The target is a type II toxin-antitoxin system RelE/ParE family toxin from Anaerovibrio.

Target sequence: MYNIRFYEDENGISETREYIRSIISKQDKNNRIKANKINDYMKVLRANGTRAGKPFVKHIDGDIWELRPLDDRFMFALWTGQTFLILNHFVKKSQKTPKREIDKAKSMLKNYVGRIGRDE

Starting nanobody, numbered sequentially along the chain: QVQLQESGGGVVGPGGSLRLACAFSGRRFSDTFMAWFRQTPGEERDFVAAIDWKNGRTSYGDFVEGRFTITRDNAKNTVNLQMNFLKPEDTADYYCAAYVFEGGWEFRMYWGQGTQVTVSS

The predicted pose of the binder on its target:
């Protein structure tokens, strides 16, 4: 079983956690479905890691993976041997992951490792 | 386990004020949003106000128009909703809710049983 951690910047701000908070504050049916799917997919990642495969996860580039609940996309990487780091979020607009989002995820991972290190 | 208990509902005339309180108990939460919602019969719940327990940041539903203020009391583990300039359309059941991130990744939403606010013309 893996641990999941959200990326936080130097000020303690996590864009992915803030996104999740924003959707659960909306009580309409669509946002409740989104929230439930995000929880379900996080449980699958925690239980199985990247061996979960499609439709749950997709390898993107290098260390970067993508968690795919409905139209939400969460970029993530294995930060340590047992901990996944959730990096950035975007909403799917096309079949391909935008290069900008991949570059952002790589930058965030590098920043986090530089600030926090790796526990191994 | 989380338990939420609302109080402070009642009947007031138009333009009046009420102060709702929500006490929560169970385990302590450092990464929690507390919120108020309201519901009239046959409708979905409307977002009223929220406060980030950690940093005190607040947000409000559009219909509030500056009339309500959400605050927290860390010592008492309570969240308060000061409601001023009440209108008949504010008549509803008011629910306290807590959004909790368990283990830093799984979020759950807990609800109180509600307290009735009636603004009679």
């Amino acid at each position: 079983m893996y641990n999941i951690r959200f990326y936080e910047d130097e000020n303690g701000i996590s864009e992915t956690r803030e996104y999740i908070r924003s959707i659960i504050s909306k009580q309409d049916k669509n946002n409740r479905i989104k929230a439930n799917k995000i929880n379900d997919y996080m449980k699958v990642l925690r239980a199985n890691g990247t061996r979960a495969g499609k439709p749950f996860v997709k390898h993107i580039d290098g260390d970067i993976w993508e968690l795919r609940p409905l139209d939400d996309r969460f970029m993530f990487a294995l930060w340590t041997g047992q901990t996944f780091l959730i990096l950035n979020h975007f909403v799917k607009k096309s079949q391909k992951t935008p290069k900008r989002e991949i570059d952002k995820a790589k930058s965030m991972l590098k920043n986090y490792v530089g600030r926090i290190g790796r526990d191994e | 386990q989380v338990q939420l208990q609302e109080s402070g509902g009642g009947v007031v005339g138009p333009g009046g004020s009420l102060r709702l309180a929500c006490a929560f108990s169970g385990r302590r939460f450092s990464d929690t949003f507390m919120a108020w919602f309201r519901q009239t019969p046959g409708e979905e719940r409307d977002f009223v106000a929220a406060i980030d327990w950690k940093n005190g940041r607040t947000s409000y539903g559009d219909f509030v128009e500056g009339r309500f203020t959400i605050t927290r009391d860390n010592a008492k583990n309570t969240v308060n909703l000061q409601m001023n300039f009440l209108k008949p359309e504010d008549t509803a059941d008011y629910y306290c809710a807590a959004y909790v991130f368990e283990g830093g990744w799984e979020f759950r939403m807990y609800w109180g049983q509600g307290t009735q606010v009636t603004v009679s013309s």

Every statement about binding here is a prediction drawn from a modeled interface, so structures and outcomes alike are computed rather than measured.

Round 1 tries F101Y in the binder's CDR3, and the swap is predicted to impair binding. F101 lies against the target's helical residues R17, I20 and R21, whereas the variant has no reliable placement. Tyrosine adds only a hydroxyl, which may be costly to bury against isoleucine and the aliphatic stems of arginines. The starting sequence remains the working design.

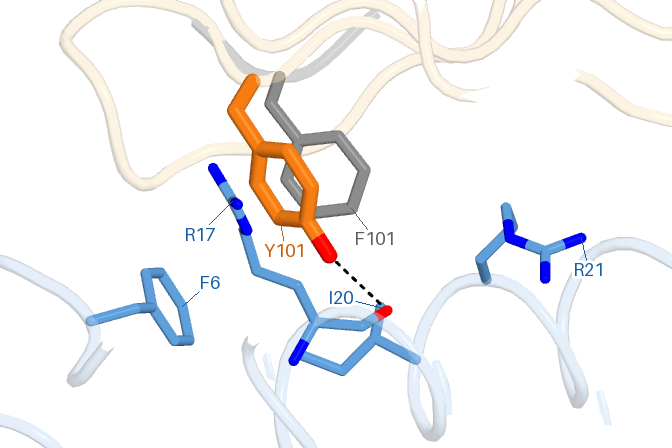
F101Y near target F6, R17, I20 and R21, with the old side chain in gray, the new one in orange and target residues in blue. In every panel, a dashed line is a polar contact in that particular model; the text goes by what most predictions agree on, which may be fewer bonds.

In round 2, D52S/G104E, predicted affinity decreases sharply. D52 in CDR2 forms a salt bridge with target R21, despite sitting near the like-charged E18, and G104 in CDR3 grazes target F6 and R17. Serine gives up the charge while glutamate adds bulk, and either could explain why no convincing complex emerges. Both are dropped.

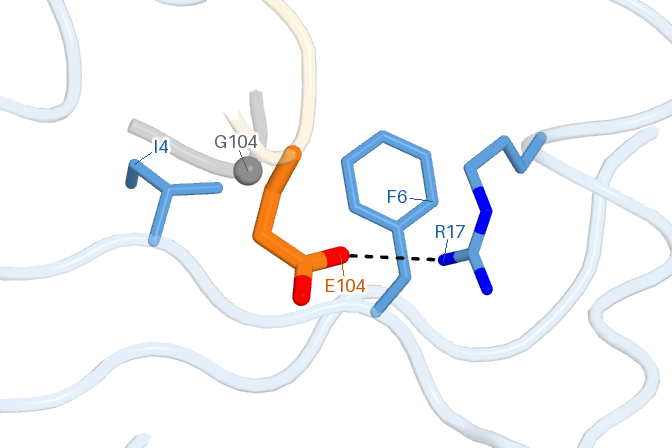
G104E beside target I4, F6 and R17.

Round 3 pairs two CDR1 swaps, D31S/F33M, and is computed to be strongly unfavorable. D31 makes salt bridges with target R17 and R21, and F33 rests on R21. The variant, whose position is uncertain, lacks both an acid and a flat ring suited to arginine. The working design is unchanged.

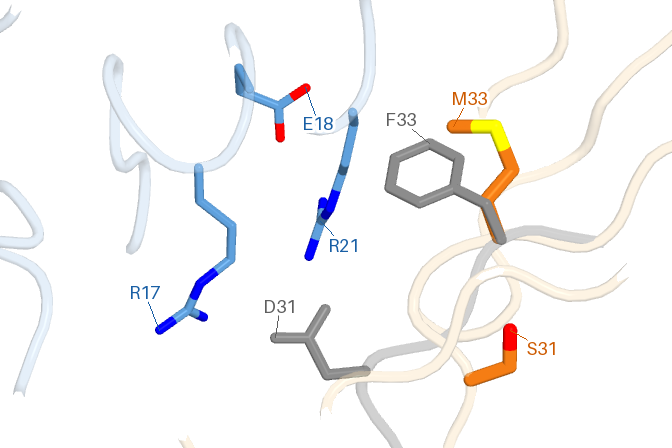
D31S/F33M laid onto the earlier design's pose, with target R17, E18 and R21.

With Y99F/W105M, both in CDR3, round 4 is predicted to impair binding. Y99 contacts target I24 and S25, while W105 spreads across I4 on a strand and M42, K43 and R46 on a helix. The variant cannot be placed with confidence. Methionine may cover that broad patch poorly, though the missing tyrosine hydroxyl could also matter. Neither swap is kept.

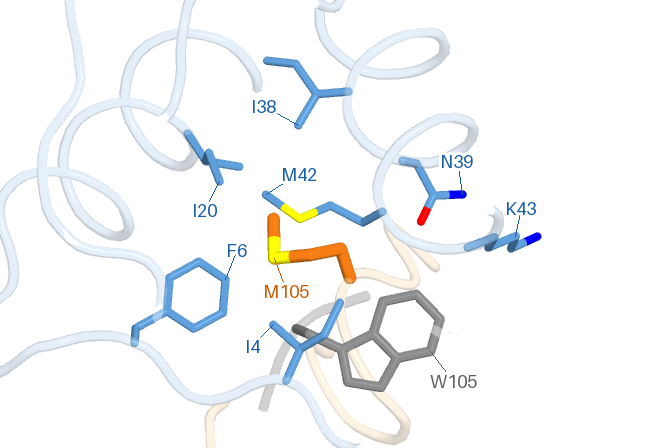
W105M among target I4, F6, I20, I38, N39, M42 and K43.

Round 5 brings F33L/W105F, and predicted affinity decreases steeply, again without a dependable binding mode. Both side chains shrink, one facing target R21 and the other the patch around M42. Lost surface is a plausible cause, but it cannot be assigned to either position. The pair is discarded.

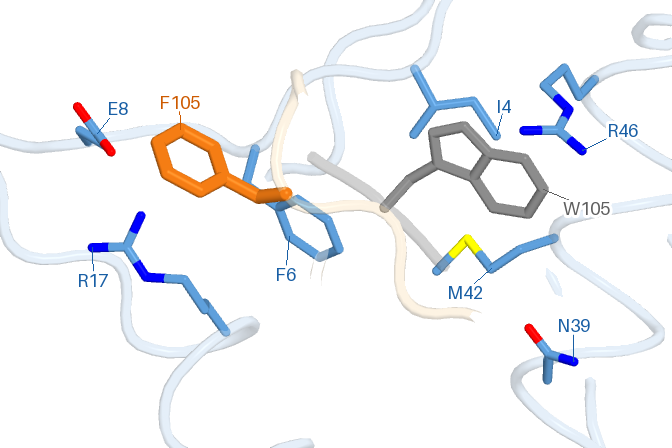
W105F with target I4, F6, E8, R17, N39, M42 and R46.

Round 6 tests F33W alone, which is predicted to improve binding. The tryptophan keeps phenylalanine's contact with target R21 and also reaches E18. Binder Y99 now touches R21 too and hydrogen-bonds to target S25. The larger, electron-rich indole probably makes a better surface for arginine to lie against. W33 enters the working design.

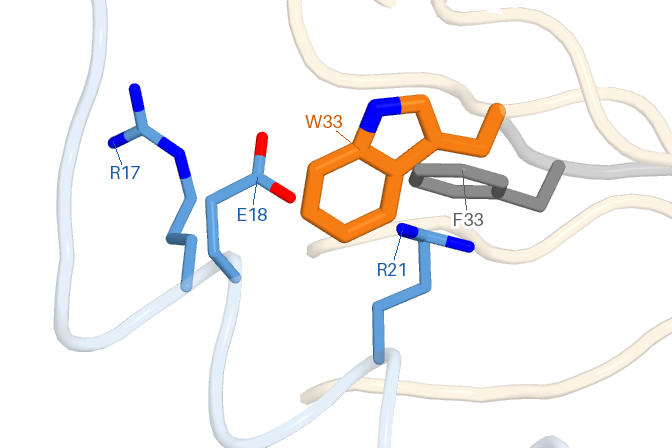
F33W next to target R17, E18 and R21.

Y99W/G104M, in round 7, is computed to be highly unfavorable. Y99 fits against target R21 and I24 while bonding to S25, and G104 only skims the target's strand residues I4 and F6. Both replacements are larger, so crowding may be why the model finds no settled arrangement. They are not retained.

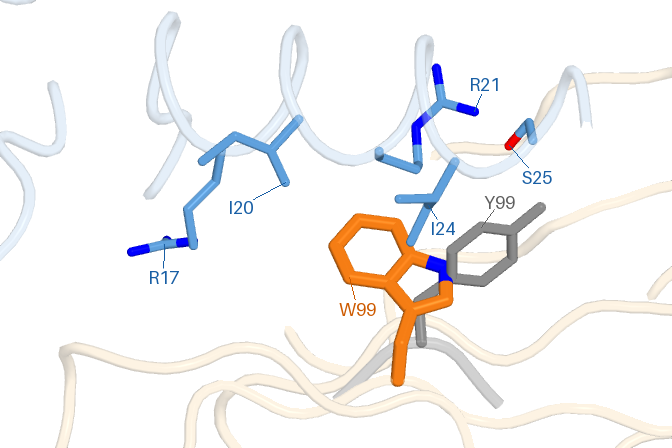
Y99W facing target R17, I20, R21, I24 and S25.

Round 8 makes the CDR2 swap W53R, and predicted affinity decreases greatly. W53 has no consistent contact with the target and the variant has no trustworthy pose, so contacts do not explain the loss. The tryptophan might support the loop's shape, or added positive charge might be unwelcome near target R17. W53 stays.

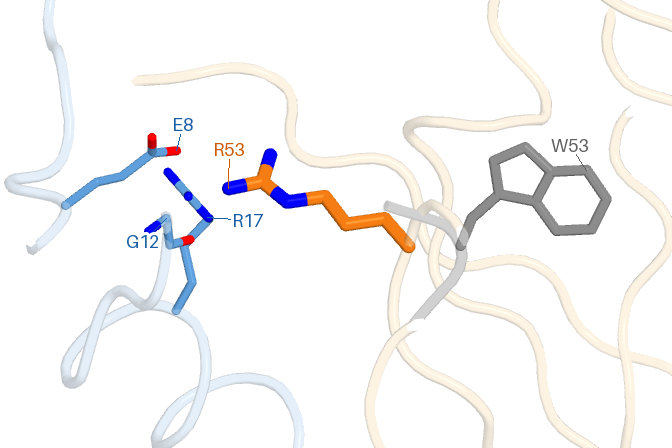
W53R laid onto the earlier design's pose, with target E8, G12 and R17.

Round 9, Y99V/F107S, is predicted to impair binding severely. F107 in CDR3 nestles among target I20, I24, A35, I38 and N39, with a backbone hydrogen bond to N39. Serine would leave this largely hydrophobic hollow unfilled, and valine shortens the reach toward target R21 and S25. Either could account for the poorly defined complex, and both are set aside.

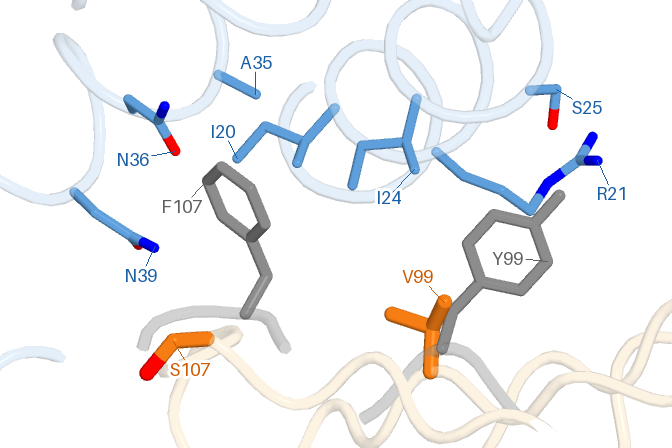
Y99V/F107S laid onto the earlier design's pose, with target I20, R21, I24, S25, A35 and N39.

For round 10 the swaps are Y99L/G103R, and predicted affinity increases substantially. Leucine retains the contacts with target R21 and I24 but gives up the hydrogen bond to S25. Binder W33 shifts from target E18 to S25, D31 gains a backbone hydrogen bond to R21, and D52 regains its salt bridge with R21. In CDR3, G103 had no regular partner, and R103 sits near the like-charged target R46, which offers no obvious benefit. Leucine may let its neighbors settle more closely around R21, but neither swap is tested alone. Both join the working design.

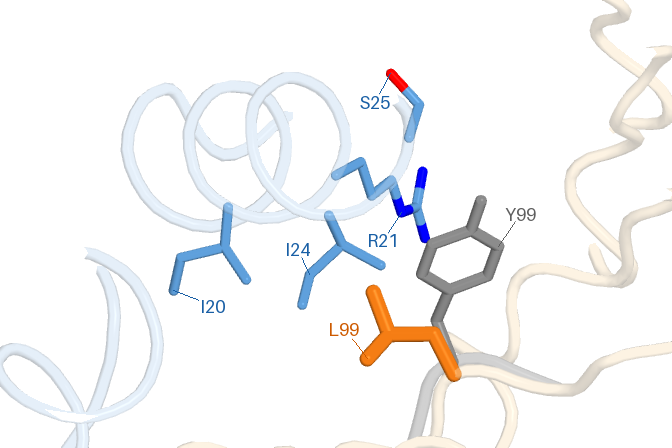
Y99L alongside target I20, R21, I24 and S25.

Round 11 introduces F29S in CDR1 and leaves predicted affinity essentially unchanged. Neither side chain makes lasting contact with the target, which fits a position that contributes little to the interface. The working design keeps F29.

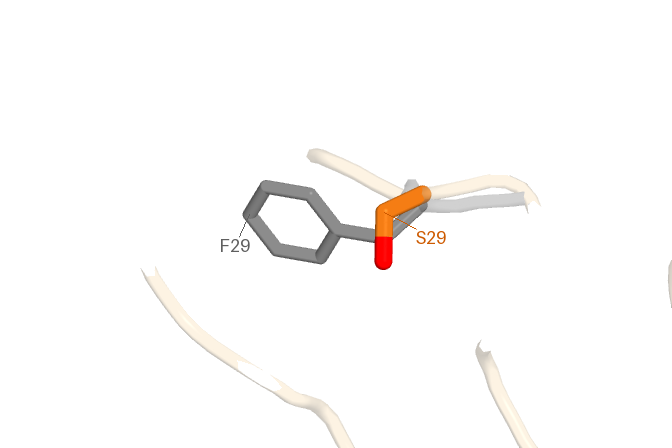
F29S, with no target residue close enough to be drawn.

The CDR3 pair G104W/E106D, in round 12, is computed to be very unfavorable. Where glycine brushed target F6, tryptophan leans on R5. The shorter aspartate trades E106's packing and salt bridge with target K43 for a hydrogen bond to N39. Framework residue E44 picks up target D28, but binder D31 loses its backbone bond to R21. The new contacts apparently fail to repay those lost, and neither swap is adopted.

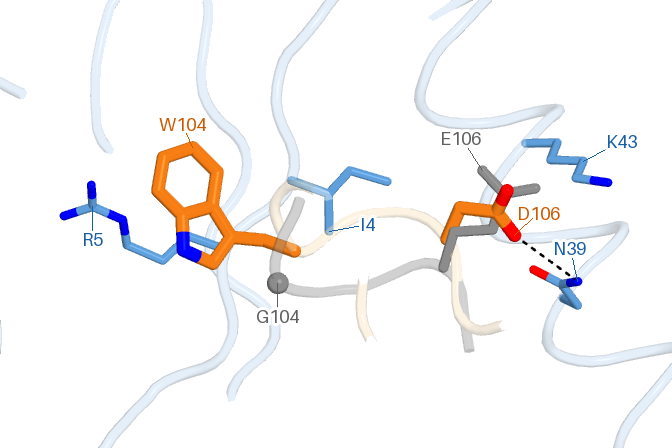
G104W/E106D with target I4, R5, N39 and K43.

Round 13 combines W33V/R57S, and a large decrease in affinity is predicted. W33 covers target R21 and S25, while R57 in CDR2 forms a salt bridge with target E18. The swaps remove a ring and a complementary charge from the same helix face, perhaps explaining why the variant lacks a credible pose. The working design stands.

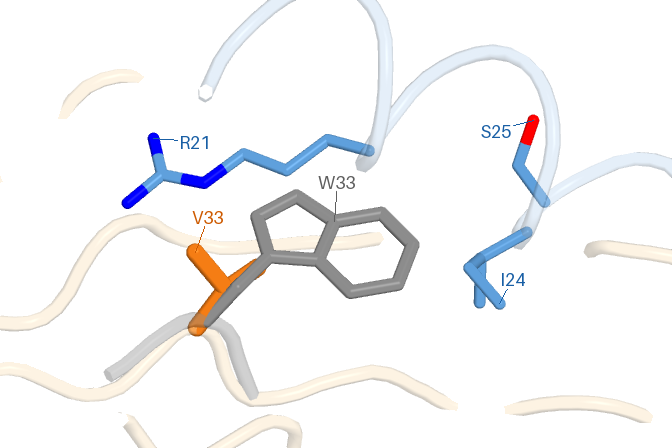
W33V laid onto the earlier design's pose, with target R21, I24 and S25.

In round 14, R28T/M109L is computed to be favorable. Binder position 28, in CDR1, stays clear of the target with either residue. In CDR3, L109 meets target I24 just as methionine did, and binder E44 gains contacts with the target's loop residues Q27 and D28. The less flexible leucine may fit I24 better, or shedding an arginine may help against a basic surface, but the contacts do not decide between these ideas. Both swaps are carried forward.

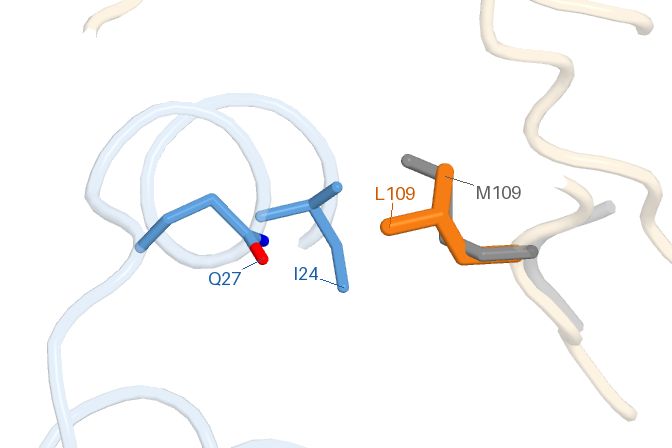
M109L near target I24 and Q27.

Round 15 tries F101L/G104D, which is predicted to impair binding heavily. F101 spans target F6, R17 and I20, whereas leucine holds only F6. D104 remains at the fringe of target I4 and F6, with no charge partner. Binder F107 gains contacts with target F6 and R17, and R103 moves away from target R46. Meanwhile, binder D31 loses its packing on R17 and its backbone bond to R21, ending up near the target's acidic E8. The smaller side chain, the new acid or both seem to unsettle the interface, and the pair is dropped.

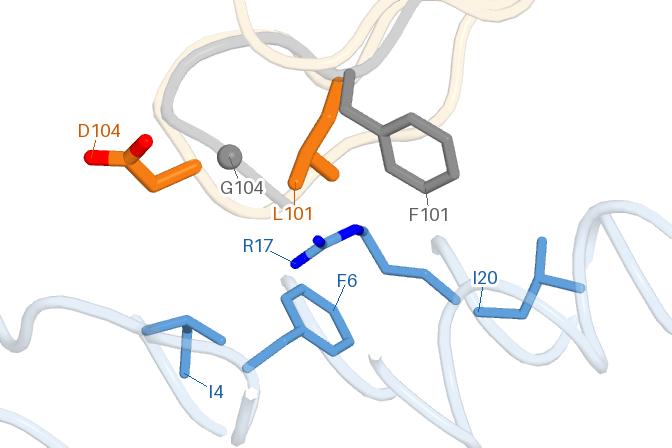
F101L/G104D with target I4, F6, R17 and I20.

The best design overall is the one from round 14. It carries R28T/F33W/Y99L/G103R/M109L, and its predicted affinity is far above that of the starting nanobody.

Final sequence: QVQLQESGGGVVGPGGSLRLACAFSGRTFSDTWMAWFRQTPGEERDFVAAIDWKNGRTSYGDFVEGRFTITRDNAKNTVNLQMNFLKPEDTADYYCAALVFERGWEFRLYWGQGTQVTVSS

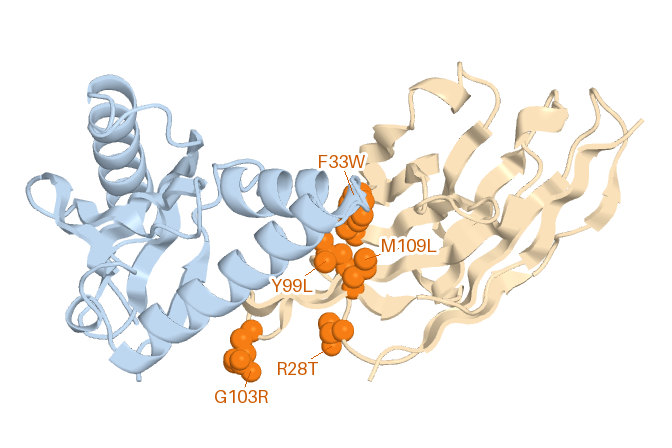
The whole final complex, with the target in pale blue, the binder in pale orange and side chains that differ from the start as orange spheres.

The predictions favor a binder that surrounds the target helix running from R17 to S25 with rings, aliphatic side chains and matching charges. Tryptophan at binder position 33, against target R21, is the only gain shown by a lone swap. Around it, D31 and D52 engage R21, R57 pairs with target E18, and leucines at binder positions 99 and 109 meet target I24.

In CDR3, the models favor phenylalanine at 101 against target F6, R17 and I20, phenylalanine at 107 in the hollow formed by target I20, A35 and I38, and tryptophan at 105 across target I4, F6 and M42. Glutamate at 106 has the length to reach target K43. The framework contributes too, with F37, E44, R45 and W111 gathered around target Q27, and E44 forming a salt bridge with target R32.

The predictions disfavor a hydroxyl on the ring at binder position 101 and arginine in place of W53, even though W53 has no steady target contact. They also argue against shrinking the interface aromatics at 33, 101, 105 and 107, removing the complementary charges, or replacing G104, although those warnings rest on paired swaps and are less certain for any one position.